Target: anhydrase (the sequence may be a single domain of it): MIYRIGEDTPDIHESAFVAESADVIGKVILREQSSVWFNAVIRGDCDYIEVGKRSNIQDGAVLHADPGQPLKIGEDVTVGHQAMVHCKEIGDRTLIGIQAIILDGAVVGSDCLIAANALVKAGAVIPDGSMVVGSPGKIIRQTEENIRAYMLAGAQIYVQKAKNMRTELIKVER

Starting binder: GKEFVKIILSLDLSDKIKEQLIEFFSYVEENISKYSEDELIKLAAKKFPDFFSEETILAMRFH

Predicted complex (target, then binder):
Amino acid sequence: MIYRIGEDTPDIHESAFVAESADVIGKVILREQSSVWFNAVIRGDCDYIEVGKRSNIQDGAVLHADPGQPLKIGEDVTVGHQAMVHCKEIGDRTLIGIQAIILDGAVVGSDCLIAANALVKAGAVIPDGSMVVGSPGKIIRQTEENIRAYMLAGAQIYVQKAKNMRTELIKVER
Amino acid sequence: GKEFVKIILSLDLSDKIKEQLIEFFSYVEENISKYSEDELIKLAAKKFPDFFSEETILAMRFH
Repeated sequence: MIYRIGEDTPDIHESAFVAESADVIGKVILREQSSVWFNAVIRGDCDYIEVGKRSNIQDGAVLHADPGQPLKIGEDVTVGHQAMVHCKEIGDRTLIGIQAIILDGAVVGSDCLIAANALVKAGAVIPDGSMVVGSPGKIIRQTEENIRAYMLAGAQIYVQKAKNMRTELIKVER
Repeated sequence: GKEFVKIILSLDLSDKIKEQLIEFFSYVEENISKYSEDELIKLAAKKFPDFFSEETILAMRFH
């Protein structure tokens, strides 16, 4: 469901896909060809949350921002199923793995791989091109061309998946 | 064929990387219903050892 809080109405580009069961609330900007999947929650009650072009917020993921610290998701970003994103920034082409947790004030760069189930501590600064694994998260190496190509392809495939859902997804009444 | 093939071919990537990605995504798509995710991760790492390690596939998982 899409909600406003007082005068704060989500600004959703006409090409974005928002699943009916996703909740998009208040100060939220969804850019061109972005997508928000089933049971995801984007709650912009404290500050703005921006989702960049062609980025996908997968099933059950949660985006929230603290007062004075707007959350910016870059372009071609994947936020994996059930990820918890409560940070300041995620750079372009980064993959946030399934069930990863990104805590308050963290800044994750571009071309990063945050592994499934990894925890990025509050205030952490993850440089561009980092591969982070574990809880607590550790940078174990740089993302190489093959990983970056996979992550980019994944984001672009989700643009097409969202496009298909706009015509193929049909609610079955019971 | 498959929609992801056209998408990958359109990206600004080397032909070698595009070919490897298409083979990888095709393999996963053909086998995702036949194996548990853990089994498929191990099989994919074995099939494409020069492209992804098991550790890398585990980190990324299948979306």

All structures and binding effects here are computed rather than measured, and they may be mistaken.

## Mutant 1

Is Phe4His/Phe52Leu/Met60Thr worth making in the starting binder?

Prediction: Probably, yes. A gain in binding is expected.

Each new side chain keeps its predecessor's target partners: His4 in the first helix meets Ile157, Leu52 in a loop meets Asn146, Ile147 and Tyr150, and Thr60 in the fourth helix meets Leu113 and Tyr150. The binder's Leu21, Asp50 and Ala59 gain contacts, while its tail loosens. Smaller side chains may let it settle closer, but no single change can be credited. All three carry forward as the best design so far.

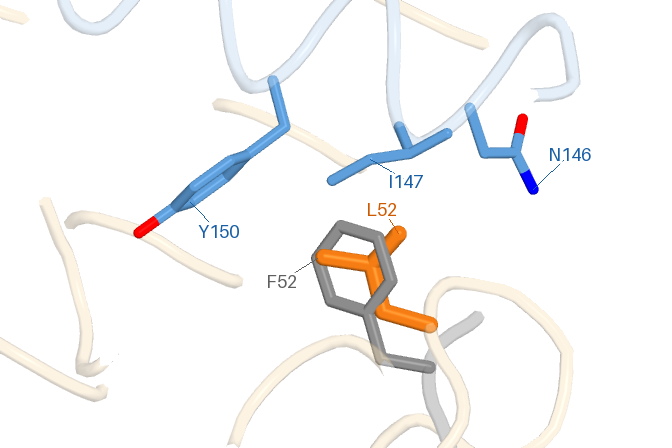
Phe52Leu beside target Asn146, Ile147 and Tyr150, with the old side chain gray, the new one orange and target residues blue. In every panel, a dashed line is a polar contact in that particular model; only those that persist from model to model count as bonds in the text.

## Mutant 2

Does Ile17Val raise binding over the best design so far?

Prediction: It doesn't; binding is flat.

In the binder's second helix, valine touches the target's Glu145 just as isoleucine does, so the extra carbon seems dispensable. A hydrogen bond from binder Thr56 to target Arg141 disappears at no evident cost. Ile17 stays.

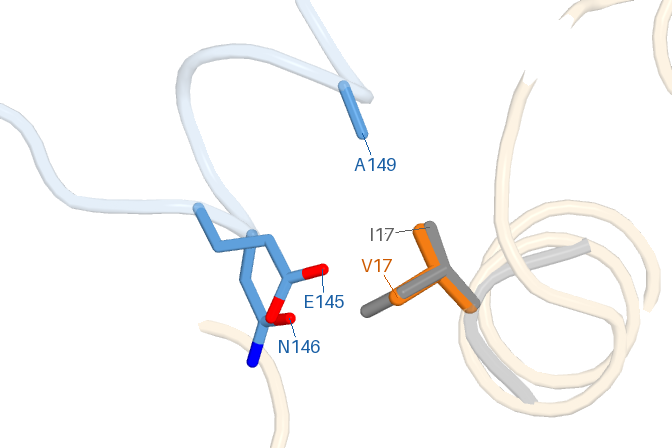
Ile17Val with target Glu145, Asn146 and Ala149.

## Mutant 3

Does the His4Leu mutant enhance binding to the target?

Prediction: No, it reduces binding.

Both side chains rest against the target's Ile157, which might seem a natural partner for leucine. Elsewhere, hydrogen bonds are traded and binder Ala59 leaves target Leu113. The local contacts don't explain the drop, but more hydrophobicity is evidently not enough here. His4 stays.

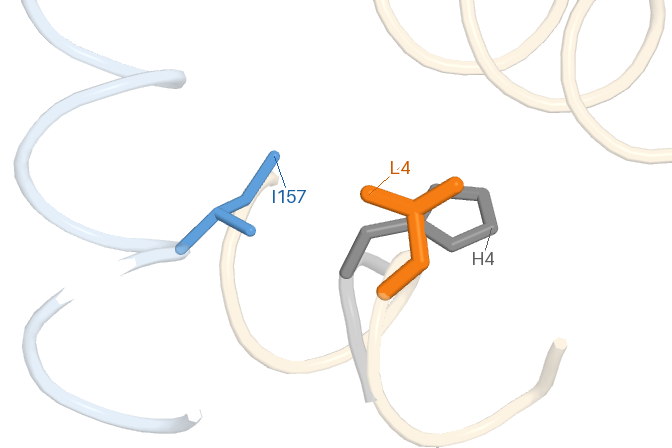
His4Leu with target Ile157.

## Mutant 4

Would Phe51Leu/Arg61Gln/His63Asp be worthwhile?

Prediction: Probably not; binding is expected to fall sharply.

In the loop before the binder's fourth helix, Phe51 lies against target Asn146 and hydrogen-bonds to it through the backbone; Leu51 only grazes it. In the tail, Arg61 leans on target Ile98 and Ala116, which the shorter glutamine hardly reaches. Asp63, like the histidine, makes only faint contact. Two footholds weaken together, so this mutant cannot apportion the blame. None of the changes is kept.

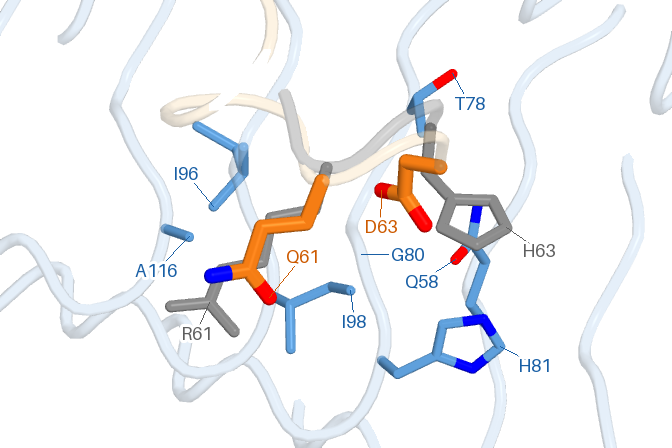
His63Asp and Arg61Gln with target Gln58, His81, Ile98 and Ala116.

## Mutant 5

Is binding raised by Phe24Met?

Prediction: It isn't; it is lowered a great deal.

From the binder's second helix, either residue touches the target's Tyr150. A flexible methionine, however, cannot offer the broad, rigid face that one aromatic ring presents to another. The binder also loses the backbone hydrogen bonds from Asp50 and Phe51 to target Asn146, suggesting that the ring helps position that loop. Phe24 stays.

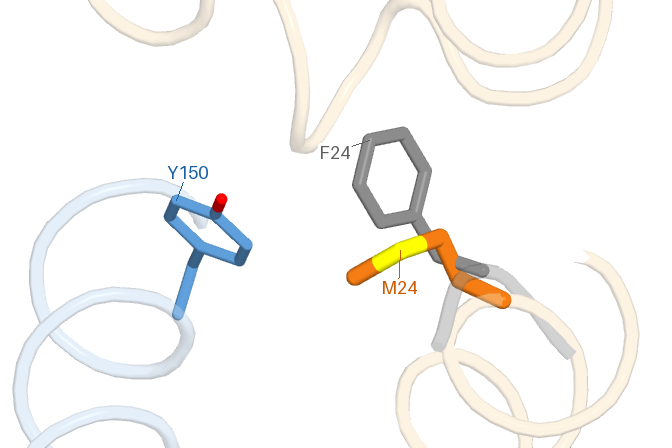
Phe24Met with target Tyr150.

## Mutant 6

Does Thr60Ile enhance binding?

Prediction: No, binding is essentially unaltered.

Isoleucine sits against the target's Leu113 and Tyr150, as threonine does. Both branch at the beta carbon, so shape may matter more than the hydroxyl. Binder His63 gains contacts while Ala59 loses target Leu113. Thr60 stays.

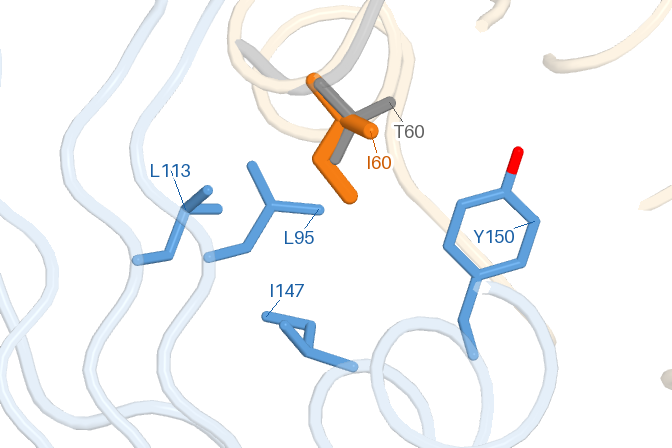
Thr60Ile with target Leu95, Leu113, Ile147 and Tyr150.

## Mutant 7

What about Leu11Phe/Phe51Tyr/Phe62Tyr: is it worth trying?

Prediction: Probably not; it fares far worse, and the model cannot place the binder reliably.

Beforehand, these loop residues all engage one target helix: Leu11 touches Ala153 and Gln156, Phe51 holds Asn146, and Phe62 makes a backbone hydrogen bond to Tyr150. Every change adds bulk, so crowding is plausible, but with the placement uncertain neither new contacts nor a culprit can be named. The changes are dropped.

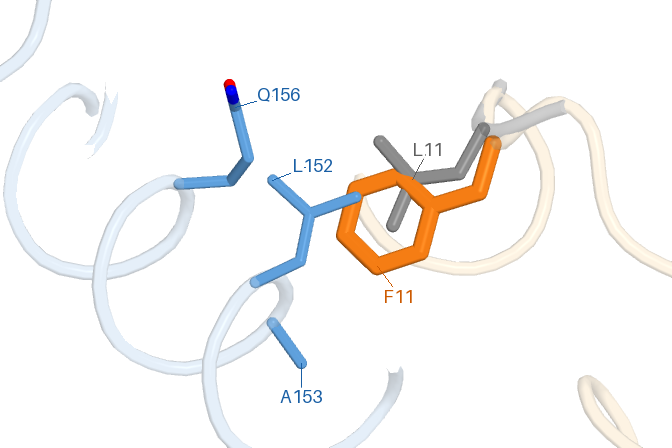
Leu11Phe with target Leu152, Ala153 and Gln156.

## Mutant 8

Does His63Ile raise binding?

Prediction: It does.

Histidine, the binder's last residue, only brushes the target. Isoleucine nestles against target Gln58, Thr78, Gly80 and Leu95 and makes a backbone hydrogen bond to Tyr150. Its branched, nonpolar side chain probably fills this recess better, turning a loose end into an anchor. Ile63 joins the best design so far.

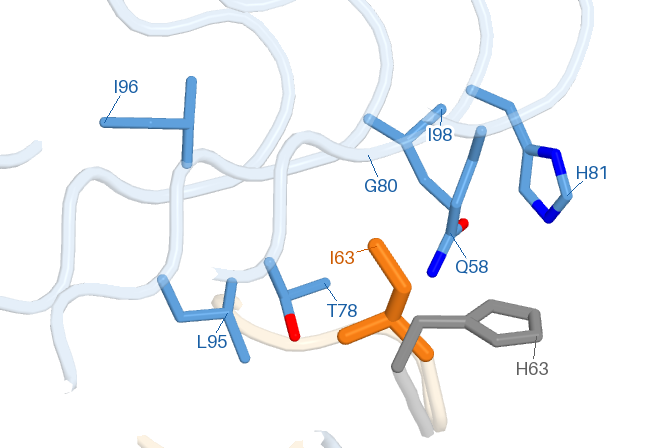
His63Ile with target Gln58, Thr78, Gly80 and Leu95.

## Mutant 9

Does the Glu3Gln/Leu52Phe/Ile63Ser mutant enhance binding?

Prediction: No, it greatly reduces binding.

In the binder's first helix, Gln3 keeps the hydrogen bond to target Asn164 and adds contact with Gln160. Phe52 has the same partners as leucine, although the gains mutant 1 made at binder Leu21, Asp50 and Ala59 vanish. Ser63 retains the backbone bond to target Tyr150 but none of isoleucine's packing. The emptied recess is a likely contributor, though no change is isolated. None carries forward.

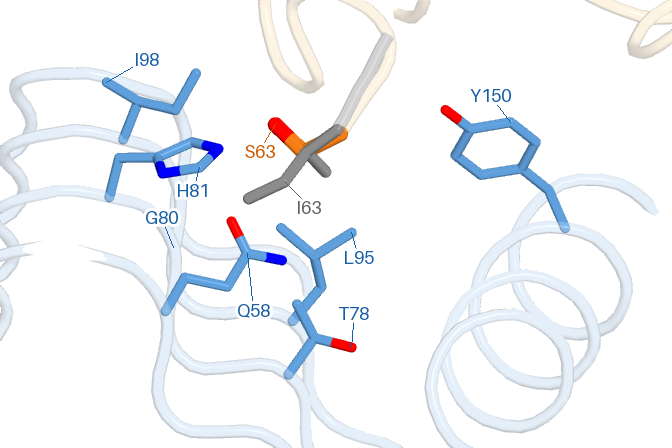
Ile63Ser with target Gln58, Thr78, Gly80, Leu95 and Tyr150.

## Mutant 10

Is Phe51Leu worth making on its own?

Prediction: Probably not; a steep fall in binding is expected.

Leucine gives up the backbone hydrogen bond to target Asn146 and nearly all contact with it. Binder Leu52 also slips off Asn146, and Leu21 and Phe25 leave target Ala153. The ring seems to brace a wider stretch of the interface, and its loss could by itself account for mutant 4. Phe51 stays.

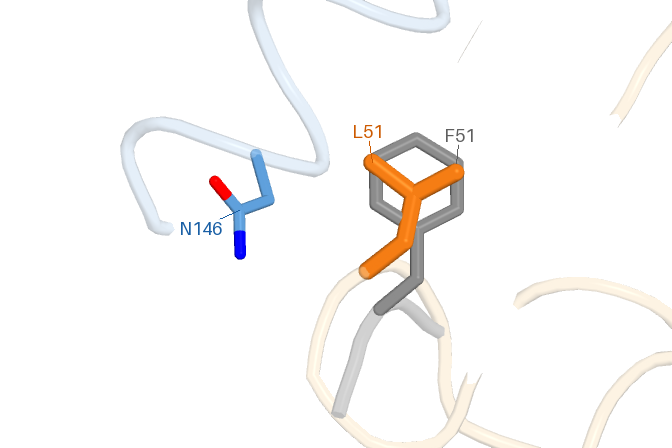
Phe51Leu with target Asn146.

## Mutant 11

Is binding raised by Glu3Met/Leu11Met/Ala59Val?

Prediction: It isn't; it drops a long way.

Met3 trades the hydrogen bond to target Asn164 for contact with Gln160 and Lys161. Met11 adds target Leu152 to leucine's partners. Val59, in the fourth helix, keeps alanine's contacts with target Leu113 and Ala115 and its backbone bond to Ala116, but binder Arg61 loses Ala116. The missing polar bond or crowding by valine could be responsible; the mutant cannot separate them. All are discarded.

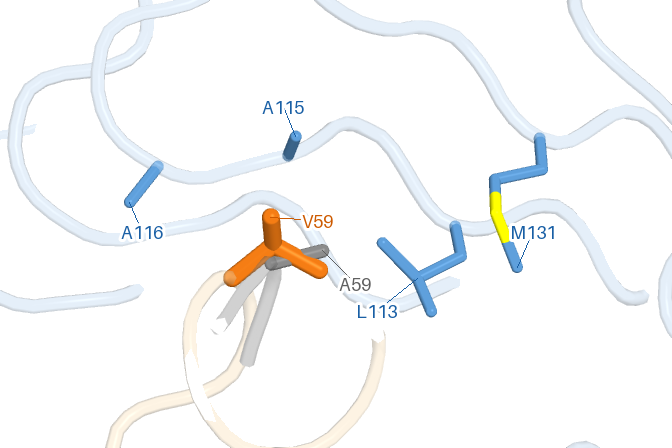
Ala59Val with target Leu113, Ala115, Ala116 and Met131.

## Mutant 12

Does Ile7Val/Phe51Leu/Ile63Asn enhance binding?

Prediction: No, it reduces binding.

Val7, in the first helix, still meets target Gln156, Ile157 and Gln160. Leu51 touches target Asn146 here but lacks the backbone bond. Asn63 swaps isoleucine's packing for hydrogen bonds to target Gln58 and Tyr158. Phe51Leu is the obvious suspect, although the fall is smaller than with that change alone, for reasons the contacts leave unclear. Nothing is kept.

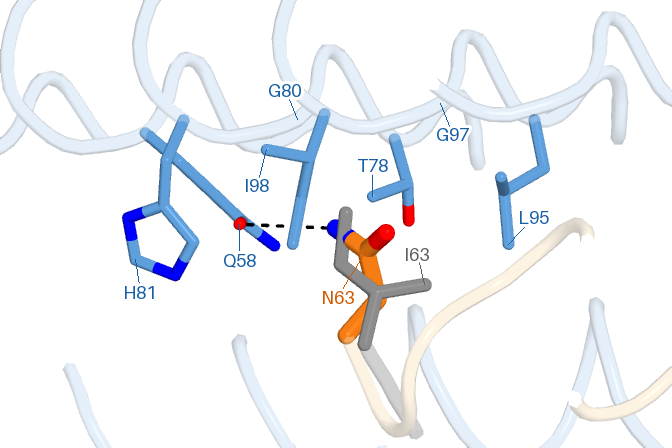
Ile63Asn with target Gln58, Thr78, Gly80, Leu95 and Ile98.

## Mutant 13

Would Ile63Gln be worth it?

Prediction: Not for binding; little difference is expected.

Glutamine gives up target Thr78 and Gly80 but lies along Leu95 and Ile98, hydrogen-bonds to Gln58 and the Ile98 backbone, and keeps the bond to Tyr150. A polar residue apparently serves here if it both packs and finds partners for its polar end. Ile63 stays.

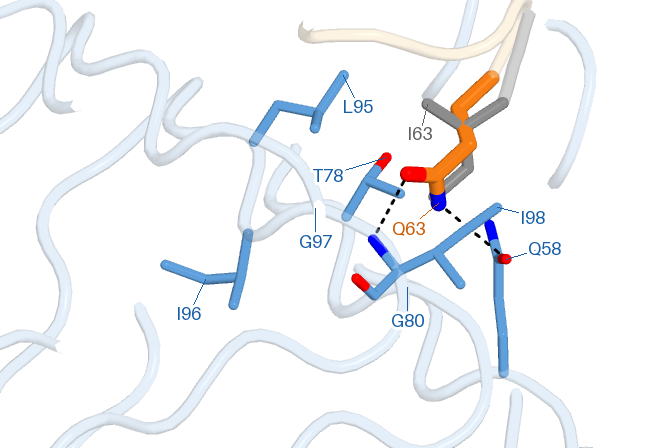
Ile63Gln with target Gln58, Leu95 and Ile98.

## Mutant 14

Does Phe51Asn raise binding?

Prediction: It doesn't; it lowers it severely.

Asparagine preserves the backbone hydrogen bond to target Asn146 but not the packing, and binder Leu21 and Phe25 again leave target Ala153. The bond alone is thus insufficient. Together with the leucine result, this points to a need for the phenyl ring's size and shape. Phe51 stays.

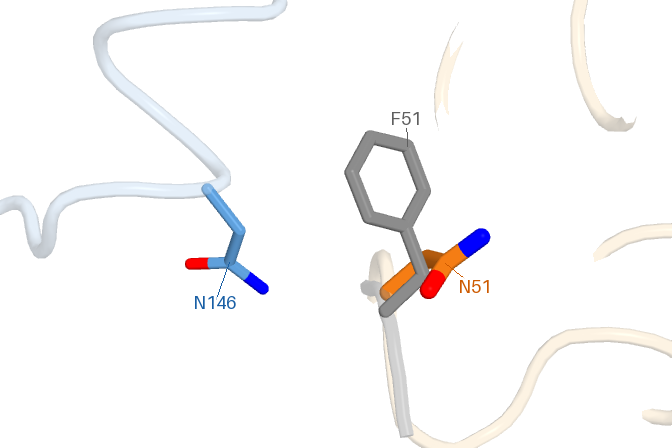
Phe51Asn with target Asn146.

## Mutant 15

Does the Thr56Val mutant enhance binding?

Prediction: No, it weakens binding.

In the fourth helix, valine keeps threonine's contact with target Ile147 and adds Met131. However, binder Asp50 and Leu52 lose target Asn146, and Ala59 loses Leu113. The two side chains are nearly the same shape, so the hydroxyl probably matters, perhaps because it can reach target Arg141, as it does in some earlier designs. Thr56 stays.

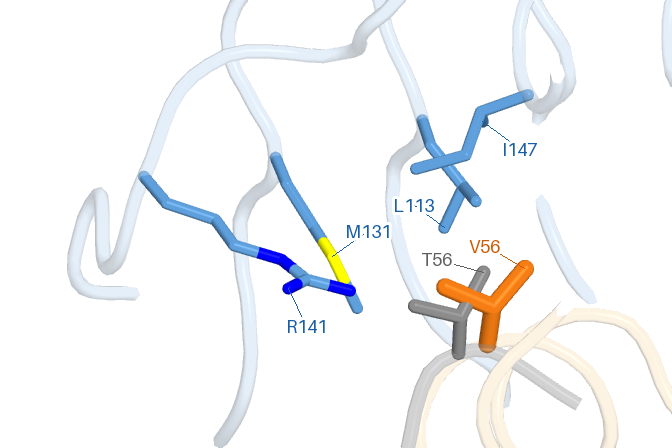
Thr56Val with target Leu113, Met131, Arg141 and Ile147.

## Mutant 16

Is there a case for Glu19Ser?

Prediction: Not for binding, which should stay about level.

Neither residue makes lasting contact with the target from this spot in the binder's second helix, so removing the charge has little to disturb. Glu19 stays.

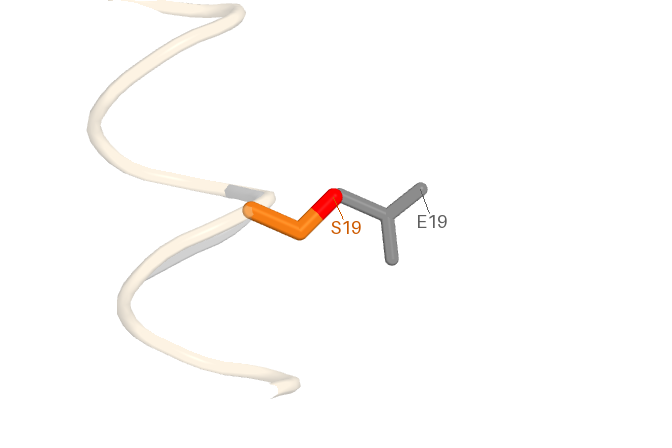
Glu19Ser, with no target residue near enough to draw.

## Mutant 17

Is binding raised by Ser26Thr?

Prediction: It isn't; binding holds steady.

This second-helix position also lies off the interface, with or without the added methyl group. Binder Ile63 loses its backbone bond to target Tyr150 without apparent penalty. Ser26 stays.

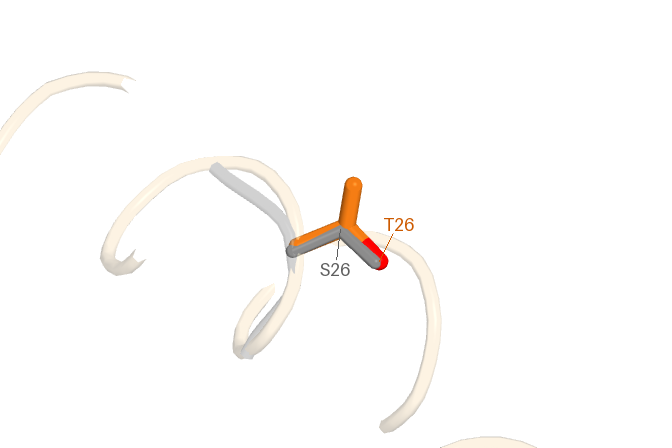
Ser26Thr, with no target residue within drawing distance.

## Mutant 18

Does Thr60Leu enhance binding?

Prediction: No, it reduces binding.

Leucine keeps target Leu113 and Tyr150 and adds Leu95, but its binder neighbors pay: Ala59 leaves Leu113, and Ile63 loses Gln58 and its bond to Tyr150. Since isoleucine was tolerated, albeit before Ile63 arrived, the trouble may be leucine's branch lying farther out, where it could nudge the tail. Thr60 stays.

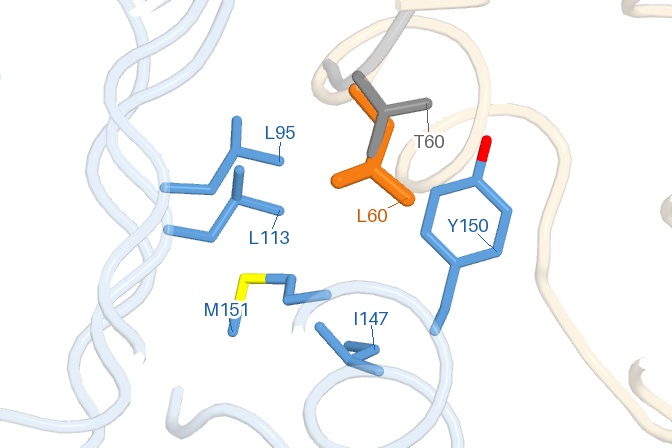
Thr60Leu with target Leu95, Leu113, Ile147 and Tyr150.

## Mutant 19

Is Phe25Met worth making?

Prediction: Not for binding; no real shift is expected.

Methionine, in the second helix, holds on to target Tyr150 and Ile157 but loses Ala153, and binder Ile63 drops its bond to Tyr150. Unlike its neighbor Phe24, this position seems content with a flexible hydrophobic chain. Phe25 stays.

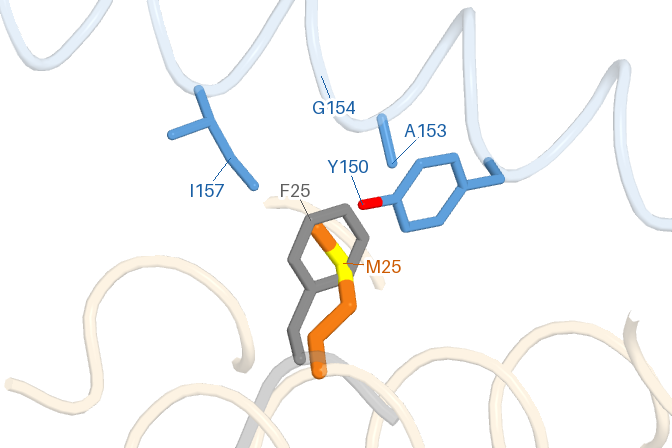
Phe25Met with target Tyr150, Ala153, Gly154 and Ile157.

## What this target wants

The best design overall is mutant 8, which carries Phe4His/Phe52Leu/Met60Thr/His63Ile and is predicted to bind better than the start, with a confidently modelled interface.

Final binder: GKEHVKIILSLDLSDKIKEQLIEFFSYVEENISKYSEDELIKLAAKKFPDFLSEETILATRFI

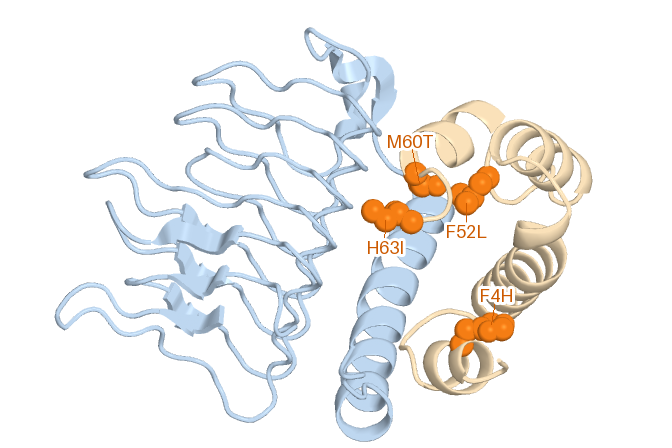
The final complex, with the target pale blue, the binder pale orange and side chains that differ from the start as orange spheres.

The predictions favor a largely hydrophobic face against the target helix bearing Asn146, Tyr150, Ala153 and Ile157. Binder Phe24 and Phe51 matter most clearly, and both favor keeping the phenyl ring. Ile7, Leu11, Leu21 and Leu52 fill out this face, flanked by polar links from Glu3 to target Asn164 and from Glu55 to target Arg141, though none of these was tested alone.

Toward the binder's end, the models favor threonine at 56, a beta-branched threonine or isoleucine at 60, and a residue at 63 that packs firmly against target Leu95, either isoleucine or glutamine. Binder position 17 accepts valine and 25 accepts methionine, while the changes at 19 and 26, off the interface, make little difference.

The predictions argue against methionine at binder position 24, leucine or asparagine at 51, and hydrophobicity added for its own sake: leucine at 4 or 60 and valine at 56 all lower computed binding despite keeping or adding contacts of their own.